# Side-chain replacements in a nanobody against a YgaB-like protein

The target is a YgaB-like protein from Bacillaceae.

Target sequence: MDLFEHLVNEQLKTMDKLLFLHSEIERCQAIEKQLIELQQEAKLQSIQEEIRQMKRQLKEIQKMFEKQTEEVILSYQNERRHTREPSSTR

Starting nanobody, numbered sequentially along the chain: EVQLVESGGGLVQPGGSLRLSCAASGFNFKRRLVSWVRQAPGKGLEWIGTILVLGIIFYNPSLKSLVTISRDNSKNTLYLQMNSLRAEDTATYYCAALIRRDVGGGEYYAFYWGQGTTVTVSS

Folding the sequences together gives this model.
């Protein structure tokens, strides 16, 4: 596996984690909203702590993704491709 | 089929602003990882920023204060707003999409690039 393909694979693994974590935060925020409306204080504190932990993890993953994205772009030497049509017509 | 067409480049005075466009066909931006990249004459590629499928945007930290990326999903178009332009921003600006290919039962990714649009900042 050449350097470009390796860096792309690592970037995409990080992107998958990032997108999953983003969707999990949104899901928990929806539950938080419901718990506020229902005045479920004990459950509310638990979900809020979980959201805080996920947001910290998200910040770390975002930094990794930024670094990986720059590495992918910089590794793409002499392989810039013009836009072209896929060879198959369906 | 995948096509990316950049436009909006031209000659601009130092301190000026310019908005570049990247129109896509053959795929949908909101479901892909798409980047702005530039190349100054005689220099290597410089990553500007990337927008993800959910609209999350990541910028090159050294350019973050100078550029803004946005997307209009109804027009399948990506934008790069540049402000306070300097001569060092003279470059060809490309948009590039990372698109999954599924050929021969295998899965891999390819970068698709536009032909670029040239920005010249004349002092």

All structures here are generated by a model, and all effects on binding are predicted from them rather than measured.

## L33V/L52R

What would you expect if L33V/L52R were applied to the starting binder?

Expect weaker binding, likely. The binder's Leu33 in CDR1 and Leu52 in CDR2 both rest against target Met15 and Phe65, while the mutant cannot be placed reliably. Valine shortens one side chain, and arginine brings a charge to a nonpolar patch. Either could be responsible, and the starting design stays.

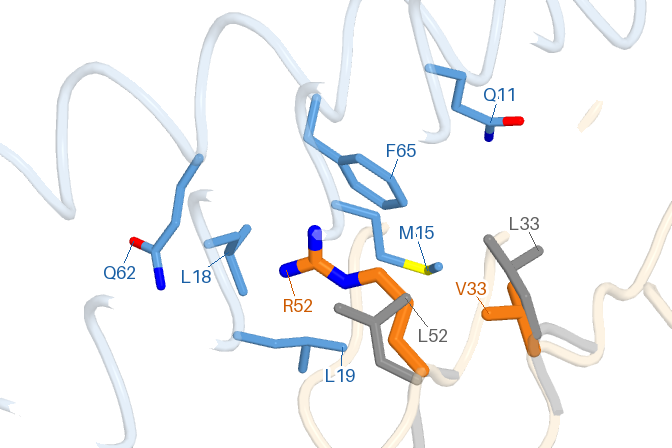
L33V/L52R laid onto the earlier pose near target Met15 and Phe65, with old side chains gray, new ones orange and target residues blue. The close-ups each come from a single predicted structure, whose polar contacts are dashed; some don't hold up in repeat predictions, and the text doesn't count them.

## F58L

What does F58L do to the binder's affinity for the target?

It lowers the predicted affinity. Phe58, in the binder's CDR2, lies against target Leu18, Gln62, Phe65 and Glu66. Leucine keeps the hydrophobic character but lacks the broad, flat ring, so it may cover this surface less well. The model finds no dependable position for the mutant, and Phe58 is kept.

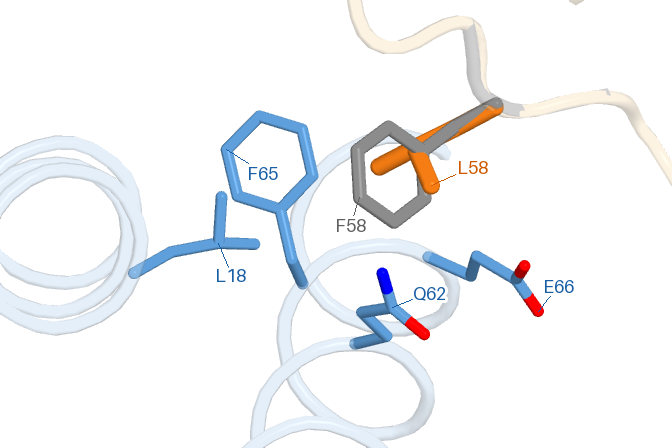
F58L overlaid on the earlier pose, with target Leu18, Gln62, Phe65 and Glu66.

## F58H

How does the F58H mutant fare compared with the best design so far?

It is predicted to fare worse. Histidine offers a ring at binder position 58, but a smaller and more polar one, which probably suits target Leu18 and Phe65 less than phenylalanine does. Its own contacts are uncertain, and the starting design remains ahead.

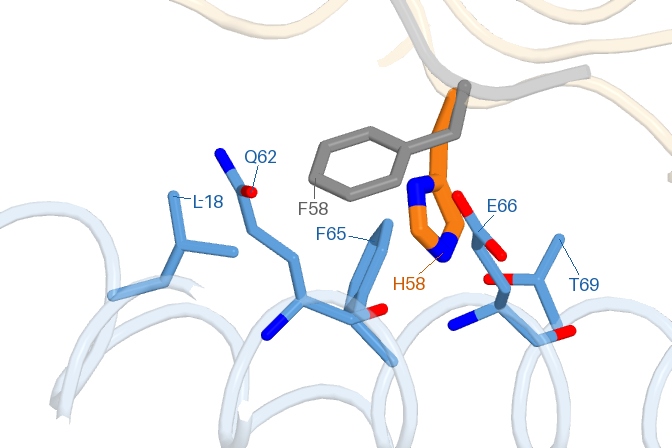
F58H superimposed on the earlier pose, beside target Leu18, Gln62, Phe65, Glu66 and Thr69.

## I56A

Is I56A deleterious to binding of the target?

Yes, according to the prediction. The binder's Ile56, in CDR2, leans on target His22. Alanine's lone methyl group is probably too short to reach that ring, although the mutant yields no trustworthy structure in which to check. The replacement is dropped.

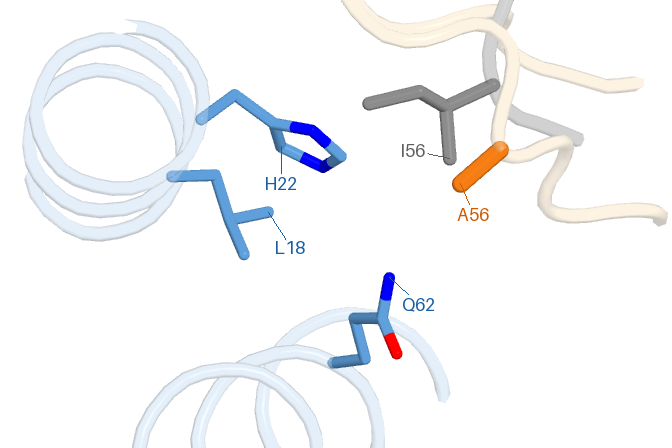
I56A with target Leu18, His22 and Gln62.

## L33Q

What would you expect from a binder carrying L33Q?

Expect stronger binding, probably. Binder Leu33 makes nonpolar contact with target Met15 and Phe65, whereas Gln33 forms a hydrogen bond to target Gln11. This CDR1 position seems to lie at the edge of the hydrophobic patch, where a longer side chain ending in an amide can find a polar partner. L33Q is carried forward.

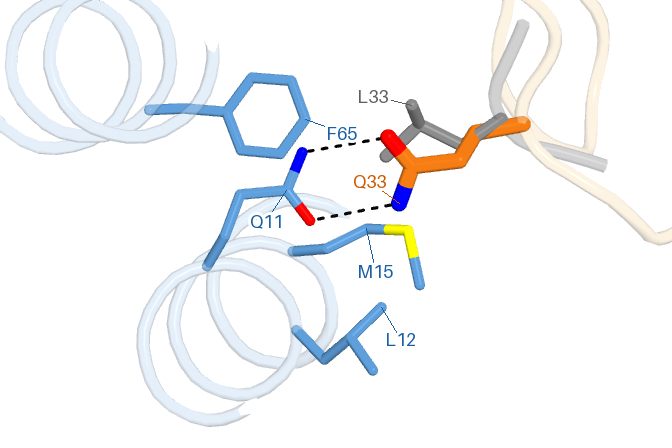
L33Q among target Gln11, Leu12, Met15 and Phe65.

## F58N/Y112F

What does F58N/Y112F do to the affinity of the L33Q design?

It lowers the computed affinity and leaves the binding position unclear. In the L33Q design, binder Phe58 touches target Leu18, Gln62 and Phe65, while Tyr112 in CDR3 has no lasting contact with the target. Trading the phenyl ring for a small, polar asparagine is the likelier cause, but loss of the Tyr112 hydroxyl is not tested separately. Neither replacement is kept.

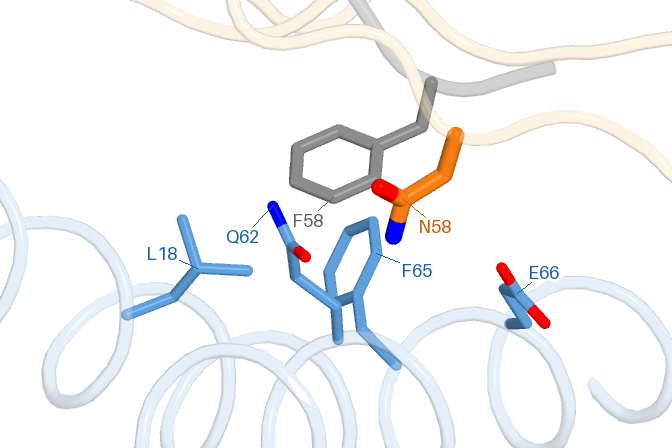
F58N facing target Leu18, Gln62, Phe65 and Glu66.

## L52F/Y112A

How does L52F/Y112A compare with the best design so far?

It fares far worse in the prediction. Binder Leu52 fits against target Met15 and Phe65, and the mutant has no convincing fit. A rigid phenyl ring may be too bulky there, while alanine at binder position 112 could remove support within CDR3. The two effects cannot be separated, and both replacements are set aside.

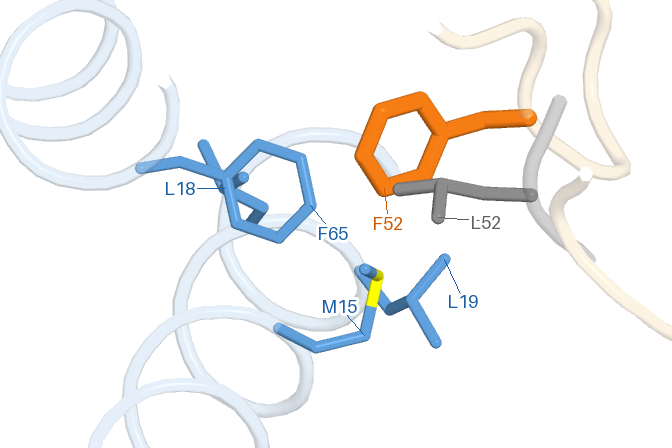
L52F next to target Met15, Leu18, Leu19 and Phe65.

## L52Q

Is L52Q harmful to binding?

Yes, it is predicted to be severely so. Binder Leu52 meets target Met15 and Phe65, and no reliable complex emerges with glutamine in its place. The same replacement helps at binder position 33, where the amide finds a hydrogen-bond partner. Here it plausibly gives up water for nonpolar surroundings and gains nothing in return. The L33Q design stands.

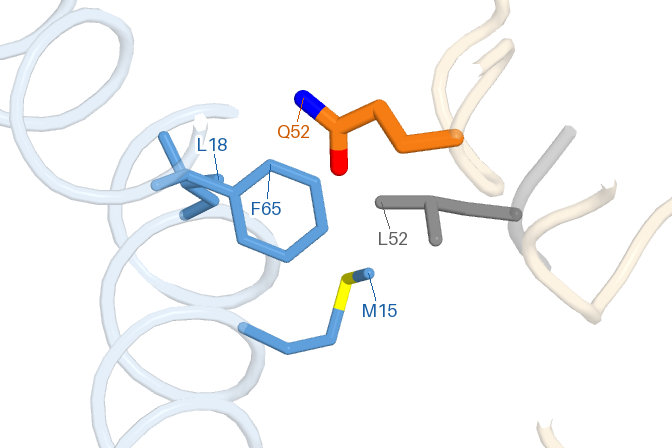
L52Q with target Met15, Leu18 and Phe65.

## F58R/Y112A

What would you expect if F58R/Y112A were applied to the binder?

Expect much weaker binding, likely. Arginine puts a flexible, charged side chain where binder Phe58 covers target Leu18, Gln62 and Phe65, and the model cannot settle on a placement. That mismatch is a reasonable explanation, although trimming binder Tyr112 may contribute indirectly. The pair is discarded.

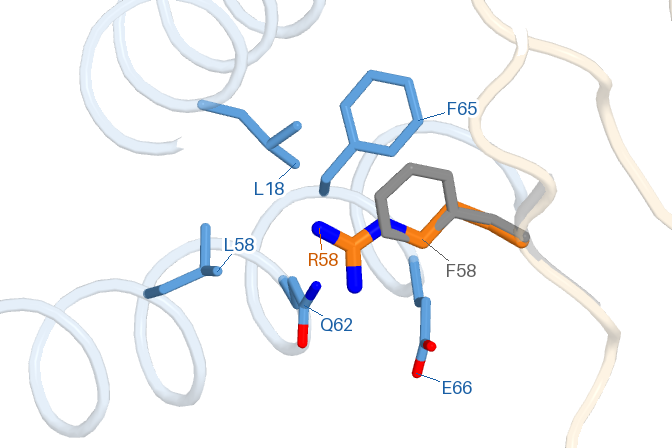
F58R laid onto the earlier pose, near target Leu18, Gln62, Phe65 and Glu66.

## F58W

What does F58W do to affinity for the target?

It sharply lowers the modelled affinity. Tryptophan is aromatic like binder Phe58, but its fused rings may be too large for the space by target Leu18, Gln62 and Phe65. The mutant's contacts are unresolved, so crowding is only an inference. Together with histidine, it suggests that a ring alone is not enough. Phe58 stays.

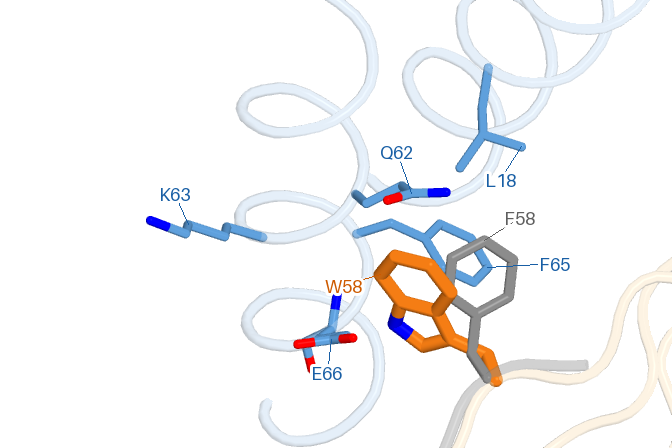
F58W overlaid on the earlier pose, with target Leu18, Gln62, Lys63, Phe65 and Glu66.

## Y109K

Could you briefly describe how Y109K fares against the best design so far?

Its predicted binding is worse. Tyr109, in the binder's CDR3, lies across target Val8 and Leu12. These aliphatic side chains probably suit a broad ring better than a slender lysine with a charged tip. The mutant is not placed with any certainty, and Tyr109 is retained.

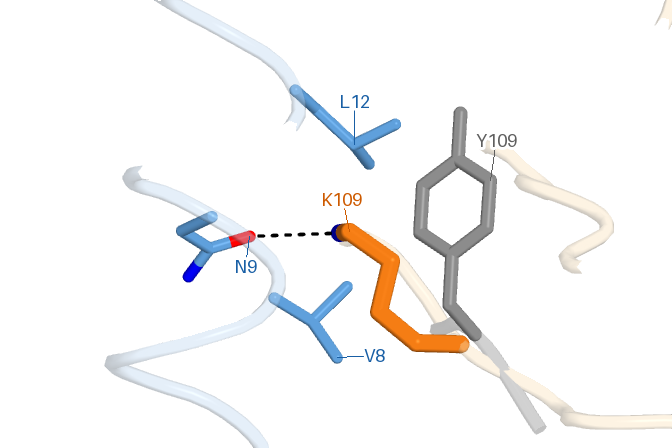
Y109K beside target Val8, Asn9 and Leu12.

## L52Y/Y112F

Is L52Y/Y112F deleterious to binding?

Yes, the computed loss is large. The contact of binder Leu52 with target Met15 and Phe65 gives way to a poorly defined complex. As with phenylalanine, an aromatic side chain may overfill position 52, though both mutants also alter binder Tyr112, so neither isolates the cause. The best design so far still carries only L33Q.

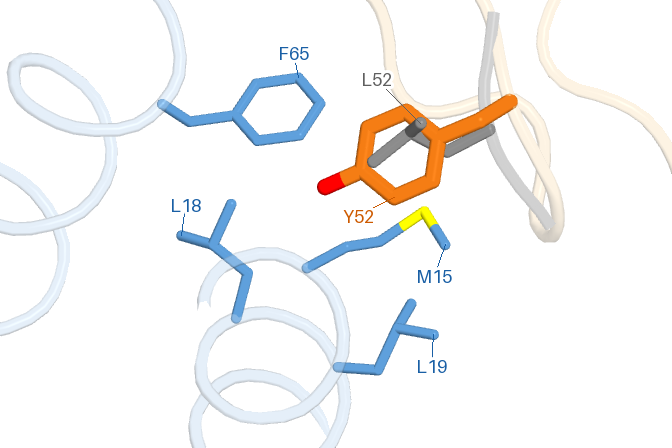
L52Y among target Met15, Leu18, Leu19 and Phe65.

## F111V

What would you expect from applying F111V?

Expect roughly unchanged binding. Phe111, in the binder's CDR3, contacts target Phe4, Val72, Ile73 and Tyr76. Valine keeps only Phe4 and Tyr76, and the binder shifts on the target. The shift may compensate for the smaller side chain, but the contacts alone do not explain why the loss is tolerated. With no clear gain, F111V is not adopted.

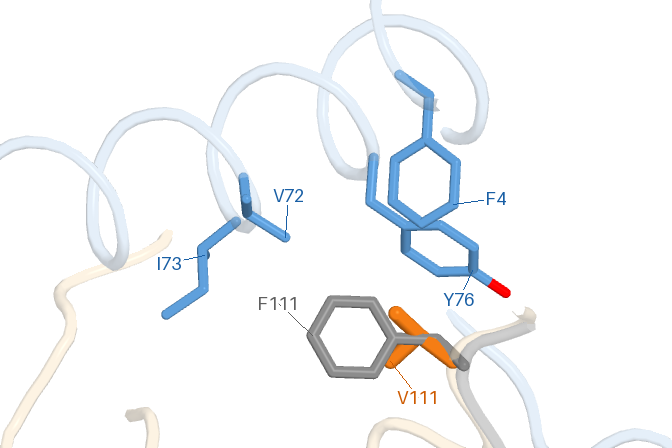
F111V with target Phe4, Val72, Ile73 and Tyr76.

## L52I

What does L52I do to the binder's affinity?

It greatly raises the predicted affinity. Binder Ile52 touches target Met15 and Phe65 just as leucine does, so the contact partners do not explain the gain. Isoleucine has the same size and nonpolar character but branches closer to the backbone, which may give a snugger fit or steady CDR2. L52I joins L33Q in the best design so far.

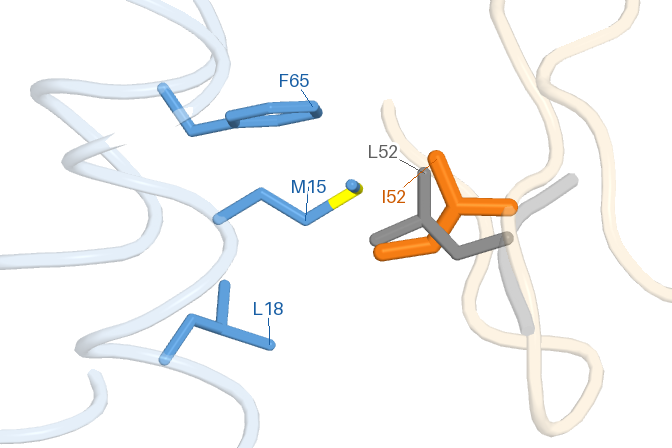
L52I next to target Met15, Leu18 and Phe65.

## F58R

How does F58R fare compared with the L33Q/L52I design?

It is predicted to fare far worse. Binder Phe58 here lies against target Leu18, Gln62, Phe65 and Glu66. Arginine could in principle pair with that glutamate, but no credible arrangement appears. Because binder Tyr112 is untouched this time, F58R alone accounts for the loss, probably by giving up the ring's nonpolar packing. It is rejected.

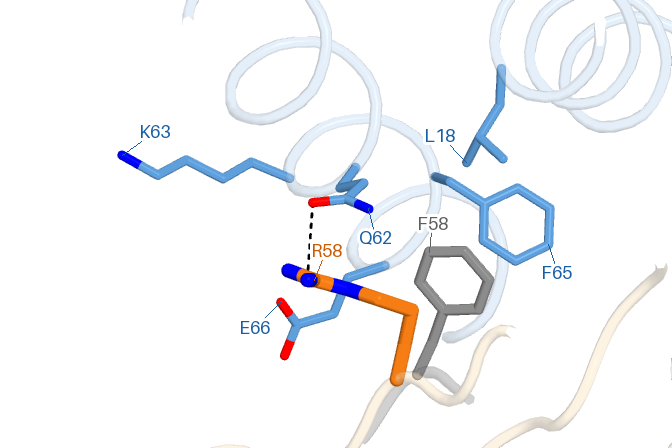
F58R facing target Leu18, Gln62, Lys63, Phe65 and Glu66.

## I56L/F111L

Is I56L/F111L deleterious to binding of the target?

No, it is predicted to be advantageous. Binder Leu56 maintains the contact that isoleucine makes with target His22. Binder Leu111 loses target Val72 but keeps Phe4, Ile73 and Tyr76, and gains a backbone hydrogen bond to Tyr76. Leucine may let CDR3 settle closer while filling more space than valine, yet neither replacement is tested alone, so the credit belongs to the pair. Both are carried forward.

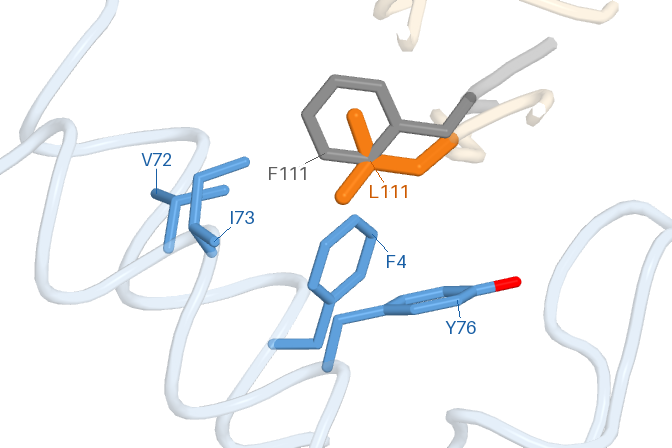
F111L among target Phe4, Val72, Ile73 and Tyr76.

## F58I

What would you expect if F58I were added to the best design so far?

Expect weaker binding, likely. Binder Ile58 still reaches target Gln62, Phe65 and Glu66, but loses the contact that phenylalanine makes with Leu18. This suggests that part of the ring's value lies in spanning the distance from Leu18 to those residues. Phe58 remains.

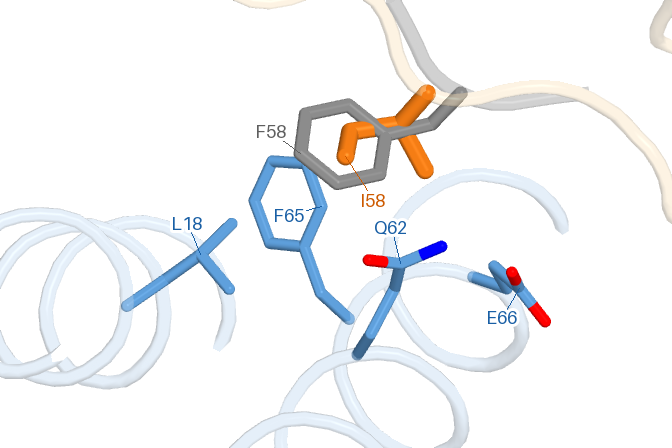
F58I with target Leu18, Gln62, Phe65 and Glu66.

## L33Q/L52I/I56L/F111L

The best design overall carries L33Q/L52I/I56L/F111L. It is predicted to bind far better than the start, and its interface is modelled with confidence.

Final sequence: EVQLVESGGGLVQPGGSLRLSCAASGFNFKRRQVSWVRQAPGKGLEWIGTIIVLGLIFYNPSLKSLVTISRDNSKNTLYLQMNSLRAEDTATYYCAALIRRDVGGGEYYALYWGQGTTVTVSS

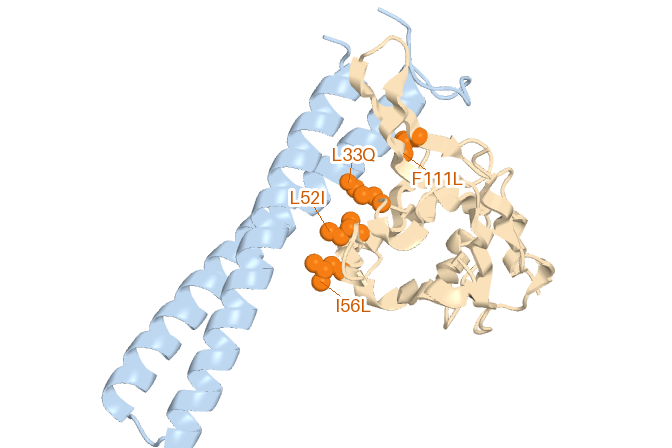
The whole final complex, with the target pale blue, the binder pale orange and the side chains that differ from the start as orange spheres.

## What this target wants from a binder

The predictions favor a mostly hydrophobic surface closely shaped to the target's helices, with the strictest demands in CDR2. Binder position 52 does best with isoleucine against target Met15 and Phe65. Position 58 prefers phenylalanine, across target Leu18, Gln62, Phe65 and Glu66, to every alternative tried. Position 56 suits leucine or isoleucine, long enough to reach target His22.

In CDR1, the favored Gln33 hydrogen-bonds to target Gln11 and, in the final model, also touches Met15. In CDR3, Tyr109 covers target Val8 and Leu12, while position 111 accepts several nonpolar side chains near target Phe4 and Tyr76, with leucine in the best combination. The binder's framework residues Val37, Leu45, Trp47 and Trp113 line the target from Glu66 to Gln77, though their preferences are untested.

The predictions argue against smaller, larger, polar or charged replacements for binder Phe58, and against glutamine at 52, alanine at 56 and lysine at 109. Arginine and aromatic rings at 52 also look unfavorable, although they are seen only alongside other replacements.